Engineer: The target is a SWIM-type domain-containing protein from an Acidobacteriota bacterium. The site mixes greasy helical surfaces with lysines and arginines, so how does a minibinder cover the one while accommodating the other?

The target sequence is MFILKGIEQLTNAISKAKKIRPRVEFDRFGRYRVSGSKGGYYTVICKKSDNNYKTVECTCKGAEQGLACYHAAAALSLHIGLARRQQTAE

The starting binder is SDEELAEEEEKTIKKYAKKYDPELAKEFVKLFKKLLKIAKKYGKFLEVIGGMPFFIPPPNMSPEDKKEFEKLSDKVDVLALKAEIAENF

Co-folded model of the target and the binder:
Amino acid sequence: MFILKGIEQLTNAISKAKKIRPRVEFDRFGRYRVSGSKGGYYTVICKKSDNNYKTVECTCKGAEQGLACYHAAAALSLHIGLARRQQTAE
Amino acid sequence: SDEELAEEEEKTIKKYAKKYDPELAKEFVKLFKKLLKIAKKYGKFLEVIGGMPFFIPPPNMSPEDKKEFEKLSDKVDVLALKAEIAENF
């Protein structure tokens, strides 16, 4: 599943994340928790597979249809910041 | 300042985008310049969500400026994120 193939999907997810401003918590590199609108948390997994696919998965119901949700967009921004720091630390 | 941070991020994103998608880089720079021209009139227009700065309209923005800011900012943020994903995932 590739959240990154549909710029339109990513646009909507980012717009919503900017309005809601969910809390993003770090578990470990590639695994994040994002606050939901009803007080729960969703888990977002960012992976780069062996065949170089880049995937973002979320435990929310919207993610079951392969849609980019705002939880995924928020977690992705943290993941990218961490990945960027890993590169410069080398 | 937000303006200095934005200018440094623009340089970084342009570099990433040119590497993977030169047409995206051209569009990003074009829209970024339009957006910054409006945003720099208001001293605080960036907010970090997760790990990246995003353009967020300041509360004191005039209605006319806010409309144009919102039109440009989501697109600019998406293009920046797409370039970052290509480089740093």

Analyst: That depends on which side chains sit where. Every structure and binding effect discussed here is predicted by computation, not measured.

Engineer: With the starting design as the baseline, what does F89P do?

Analyst: The binder's terminal Phe89 lies against target Cys46, Lys47, Lys54, Leu76, His79 and Ile80, with a backbone hydrogen bond to Lys48. The change is computed to be unfavorable. Proline only grazes target Lys48 and Lys54, probably lacking the reach to fill that pocket.

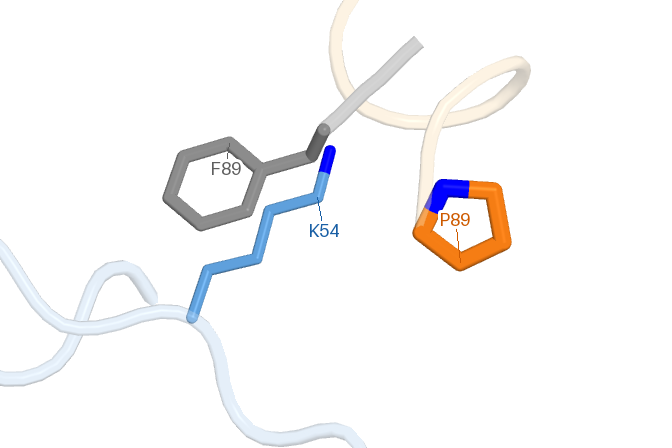
F89P near target Lys54, with the old binder overlaid on the new pose, the old side chain gray, the new one orange and target residues blue. These views use one predicted model apiece and draw its polar contacts as dashes; a bond that most other predictions lack is treated as absent in the text.

Engineer: What about E9Q+S73E+F89L?

Analyst: Binder Glu9 forms a salt bridge with target Arg84, binder Ser73 brushes target Lys18, and Phe89 occupies its pocket. This variant is strongly disfavored by the calculation, and its placement is unreliable. Losing both a charge pair and an aromatic ring could explain that, but the effects cannot be separated.

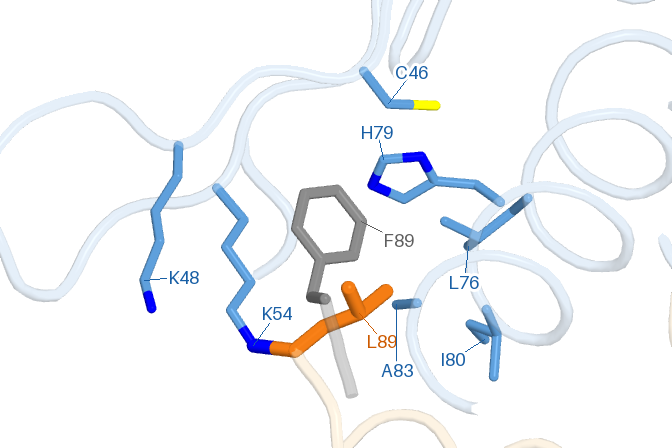
F89L with target Cys46, Lys54, Leu76, His79 and Ile80.

Engineer: And M52Q+F89E?

Analyst: Binder Met52 rests on target Ser77 and Ile80, and Phe89 also touches that isoleucine. The variant is expected to be a much weaker binder, with no trustworthy docked arrangement. Both changes put polar groups where nonpolar ones packed, which plausibly outweighs any attraction between glutamate and the target's lysines.

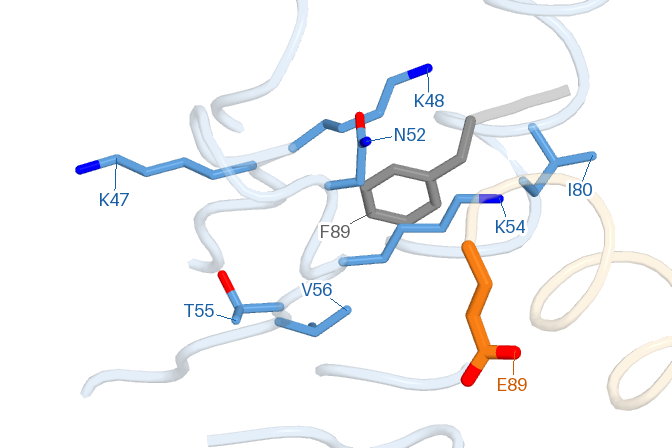
F89E overlaid on the earlier design's pose, with target Lys47, Lys48, Lys54 and Ile80.

Engineer: How does E47Q+I56V+L81K fare?

Analyst: Binder Glu47 pairs with target Arg21, Ile56 leans on target Lys18, and Leu81 sits against target Leu10, Ile14 and Leu76. The combination is computed to be unfavorable. Gln47 and Val56 just skim Arg21, while Lys81 lies on target Ser77 and Ile80 instead. Backbone hydrogen bonds from binder Ile49 and Gly51 to Ser77 also go. The lost salt bridge and the charge in a greasy spot may both contribute.

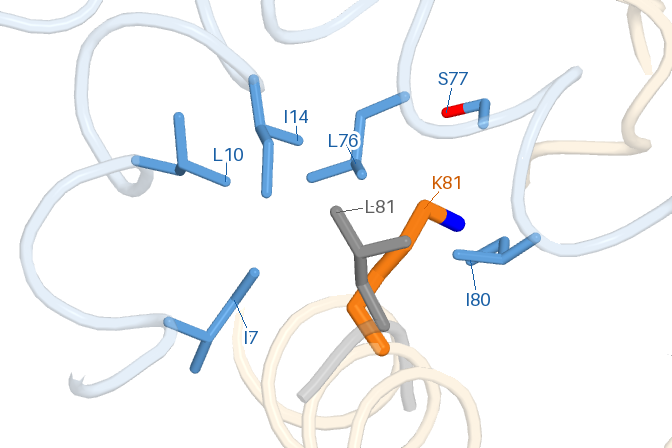
L81K with target Leu10, Ile14, Leu76, Ser77 and Ile80.

Engineer: What happens with E47Y+N88Q?

Analyst: Binder Glu47 has its salt bridge to target Arg21, and binder Asn88 nestles against target Ala83 and Arg84. The calculation disfavors the pair and leaves the binding geometry uncertain. Tyrosine cannot supply the negative charge, though the longer glutamine could matter too.

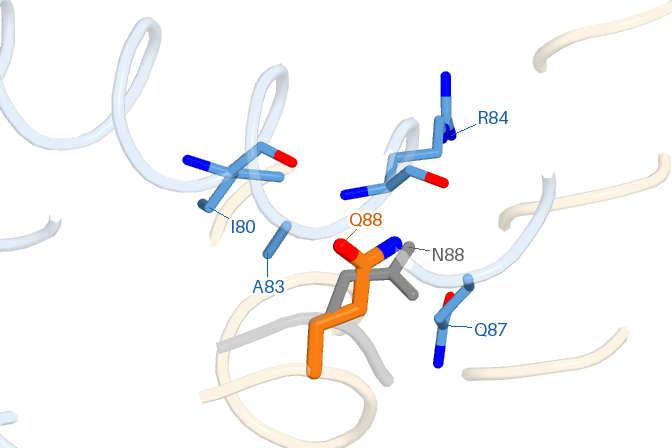
N88Q with target Ile80, Ala83, Arg84 and Gln87.

Engineer: And I49R+F89T?

Analyst: Binder Ile49 lies along target Lys18 and hydrogen-bonds through its backbone to target Ser77, while Phe89 fills the pocket by target Leu76 and His79. These changes are computed to be strongly unfavorable, and no dependable complex emerges. Arginine may be repelled by Lys18, and threonine is probably too small for the pocket.

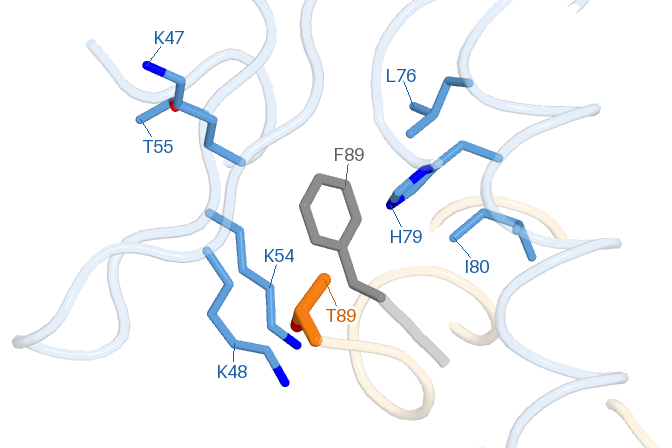
F89T overlaid on the earlier design's pose, with target Lys54, Leu76, His79 and Ile80.

Engineer: What does V78R do?

Analyst: Binder Val78, in the third helix, faces target Ile7, Leu10, Thr11 and Ile14. The change is computed to be about neutral, so the starting design remains the baseline. Arg78 keeps Ile7, Thr11 and Ile14 but leaves Leu10. Its hydrocarbon stem can presumably stand in for valine while the charge reaches water.

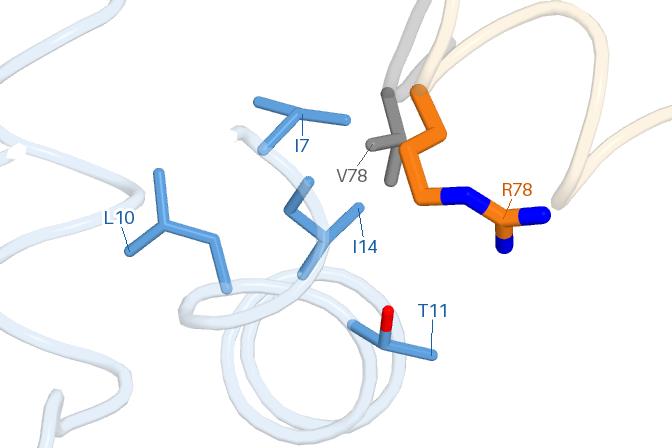
V78R with target Ile7, Leu10, Thr11 and Ile14.

Engineer: And V78A?

Analyst: This replaces the same valine against the same target helix. The variant is expected to be a stronger binder and becomes the baseline. Ala78 touches target Ile7, Leu10 and Thr11. Binder Asp77 now reaches target Ile14, and binder Met52 gains a backbone hydrogen bond to target Ser77, although some packing by binder Leu81 and Ile85 is lost. Since arginine is tolerated, simple crowding is an unlikely explanation. Alanine may suit the helix better than branched valine, without bringing a charge.

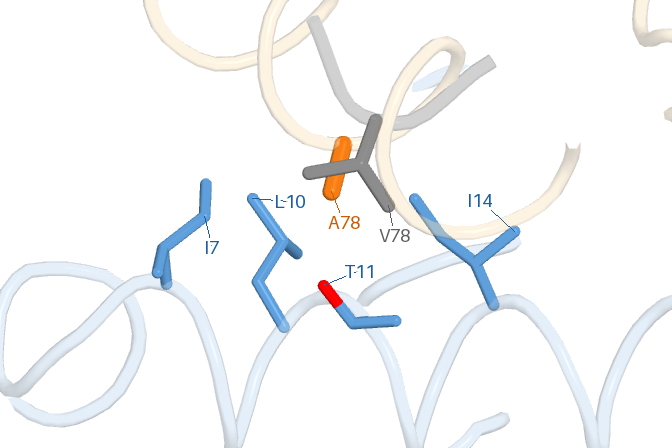
V78A with target Ile7, Leu10, Thr11 and Ile14.

Engineer: What about D77V?

Analyst: Binder Asp77 touches target Ile14 and forms a salt bridge with target Lys18. Valine here is disfavored by the calculation. It keeps the Ile14 contact but cannot pair with the lysine, and backbone hydrogen bonds from binder Gly51 and Met52 to target Ser77 disappear. The charge seems to be worth more than extra greasy surface.

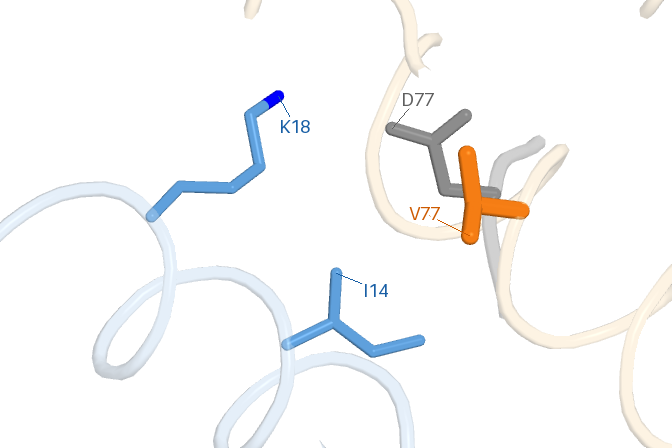
D77V with target Ile14 and Lys18.

Engineer: How about E47D+M52Y+F89Y?

Analyst: Binder Glu47 pairs with target Arg21, Met52 covers target Ser77 and Ile80, and Phe89 sits in its pocket, here also touching target Val56. Predicted binding is essentially unchanged, and the baseline stays. Asp47 keeps the salt bridge, and Tyr52 keeps the packing but loses the backbone bond to Ser77. Tyr89 retains most pocket contacts and hydrogen-bonds to the backbone of target Thr55. Either each change is mild, or gains and losses cancel.

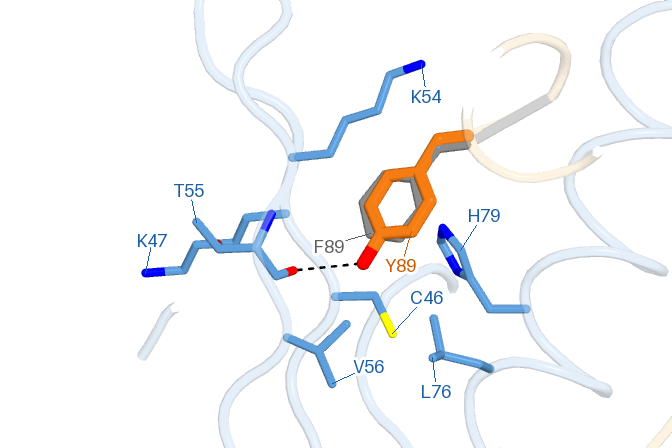
F89Y with target Cys46, Lys54, Thr55, Leu76 and His79.

Engineer: And I49A+E87D+F89H?

Analyst: Binder Ile49 rests on target Lys18, Glu87 makes a backbone hydrogen bond to target Gln87, and Phe89 is in the pocket. A weaker binder is expected. Ala49 keeps its backbone bond to target Ser77 but leaves Lys18, Asp87 only grazes target Lys54, and His89 packs against Lys54 alone. Every changed site loses contact, so the cost may be shared.

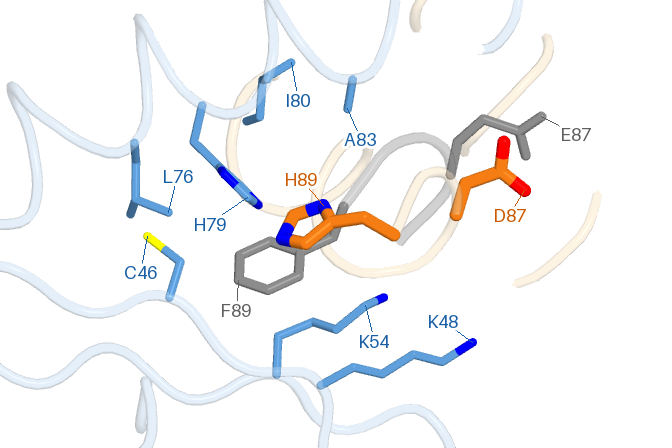
F89H and E87D with target Cys46, Lys54, Leu76, His79 and Ile80.

Engineer: What does Y20H+E84Q+A86P do?

Analyst: Binder Tyr20 has no lasting contact with the target. Binder Glu84 lies on target Ile80 and pairs with target Arg84, and Ala86 makes a backbone hydrogen bond to target Lys54. The set is favored by the calculation and becomes the baseline. His20 also makes no lasting contact, while Gln84 hydrogen-bonds to Arg84 and packs against it. Pro86 keeps the Lys54 bond and adds packing on target Ala83 and Arg84. Proline may steady the binder's tail, but no single change can be credited.

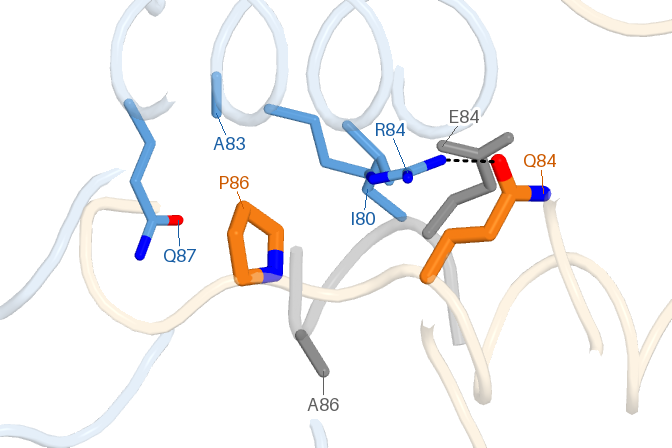
A86P and E84Q with target Ile80, Ala83, Arg84 and Gln87, the old binder overlaid on the new pose.

Engineer: And E47D+L81S?

Analyst: Binder Glu47 pairs with target Arg21, and Leu81 now lies against target Leu76, Ser77 and Ile80. This is computed to be strongly unfavorable, with no reliable binding arrangement. Asp47 keeps its salt bridge in the earlier neutral variant, so suspicion falls on Ser81, which is small and polar for such a greasy patch.

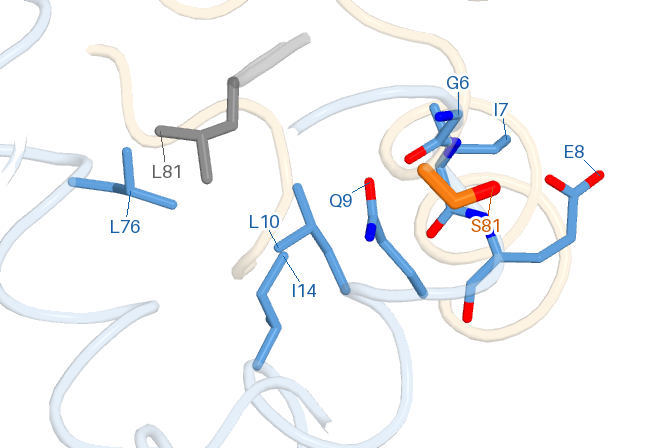
L81S overlaid on the earlier design's pose, with target Ile7, Leu10, Ile14 and Leu76.

Engineer: What about F54W+F55D+F89W?

Analyst: Binder Phe54, on a strand, touches target Ile14, Lys18 and Ser77, and Phe55 makes a backbone hydrogen bond to Lys18. Phe89 is in its pocket, now also touching target Leu4. The calculation disfavors this variant. Yet Trp54 adds target Ala17 and Ala73, Asp55 keeps the backbone bond, and Trp89 hydrogen-bonds to the backbone of target Lys47 while leaving Cys46. Binder Glu87 and Asn88 lose hydrogen bonds nearby, but the contacts do not clearly explain the result.

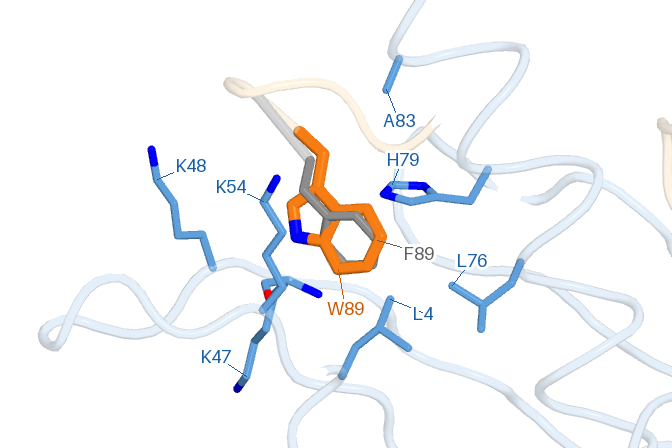
F89W with target Leu4, Lys47, Lys54, Leu76 and His79.

Engineer: And Y16L+F89Y?

Analyst: Binder Tyr16 leans on target Arg84, and Phe89 touches target Leu4, Cys46, Lys47, Lys54, Leu76 and His79. This variant is expected to be a stronger binder and becomes the baseline. Leu16 makes no persistent target contact. Tyr89 keeps those pocket contacts except Leu4 and hydrogen-bonds to the backbone of target Thr55, while binder Met52 regains its backbone bond to target Ser77. The hydroxyl plausibly helps, but Tyr89 also appears in a neutral combination, so Leu16 or the surrounding changes may matter.

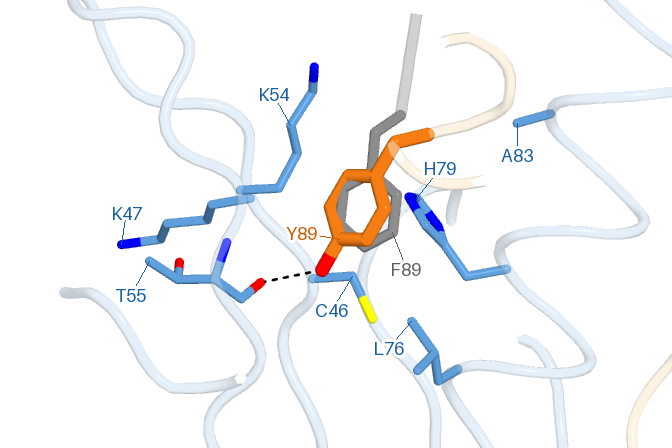
F89Y with target Cys46, Lys54, Thr55, Leu76 and His79.

Engineer: What happens with D77W?

Analyst: Binder Asp77 touches target Ile14 and pairs with target Lys18. The change is strongly disfavored by the calculation. Tryptophan still touches Ile14, but the salt bridge goes, along with backbone hydrogen bonds from binder Gly51 and Met52 to target Ser77 and from binder Phe55 to Lys18. As with valine, the missing charge probably hurts, and the bulk may also displace the binder's strand.

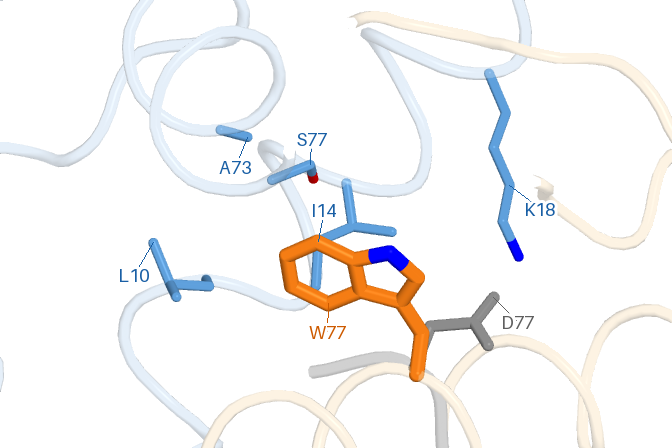
D77W with target Leu10, Ile14, Lys18, Ala73 and Ser77.

Engineer: Which design is best overall?

Analyst: The one carrying Y16L+Y20H+V78A+E84Q+A86P+F89Y. It is expected to be a much stronger binder than the start, and its interface is predicted with confidence.

Its sequence is SDEELAEEEEKTIKKLAKKHDPELAKEFVKLFKKLLKIAKKYGKFLEVIGGMPFFIPPPNMSPEDKKEFEKLSDKVDALALKAQIPENY

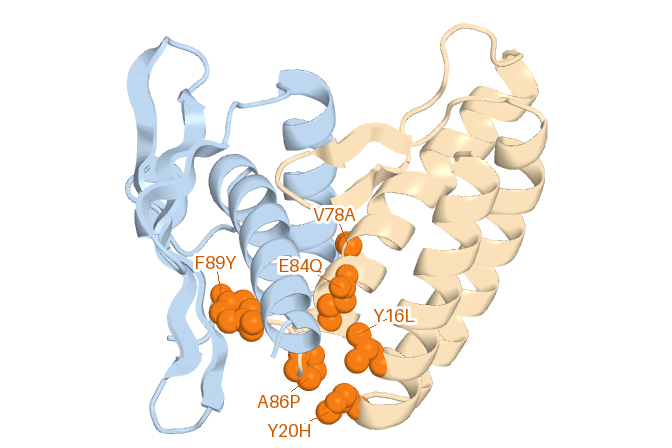
The final complex, with the target pale blue, the binder pale orange and side chains that differ from the start as orange spheres.

Engineer: So what does this target want from a binder?

Analyst: The predictions favor phenylalanine or tyrosine at binder position 89, in the pocket lined by target Cys46, Lys54, Leu76 and His79. They favor aspartate at binder 77 facing target Lys18, and alanine at binder 78 against target Ile7, Leu10 and Thr11. On evidence from combined changes, they also favor an acid at binder 47 for target Arg21, leucine at binder 81, and binder Gln84 and Pro86 near target Arg84. The binder's strands and their connecting loop should keep their backbone hydrogen bonds to target Ser77 and Lys18. The calculations argue against small or charged residues at 89, polar ones at 81, and hydrophobic replacements for the acid at 77.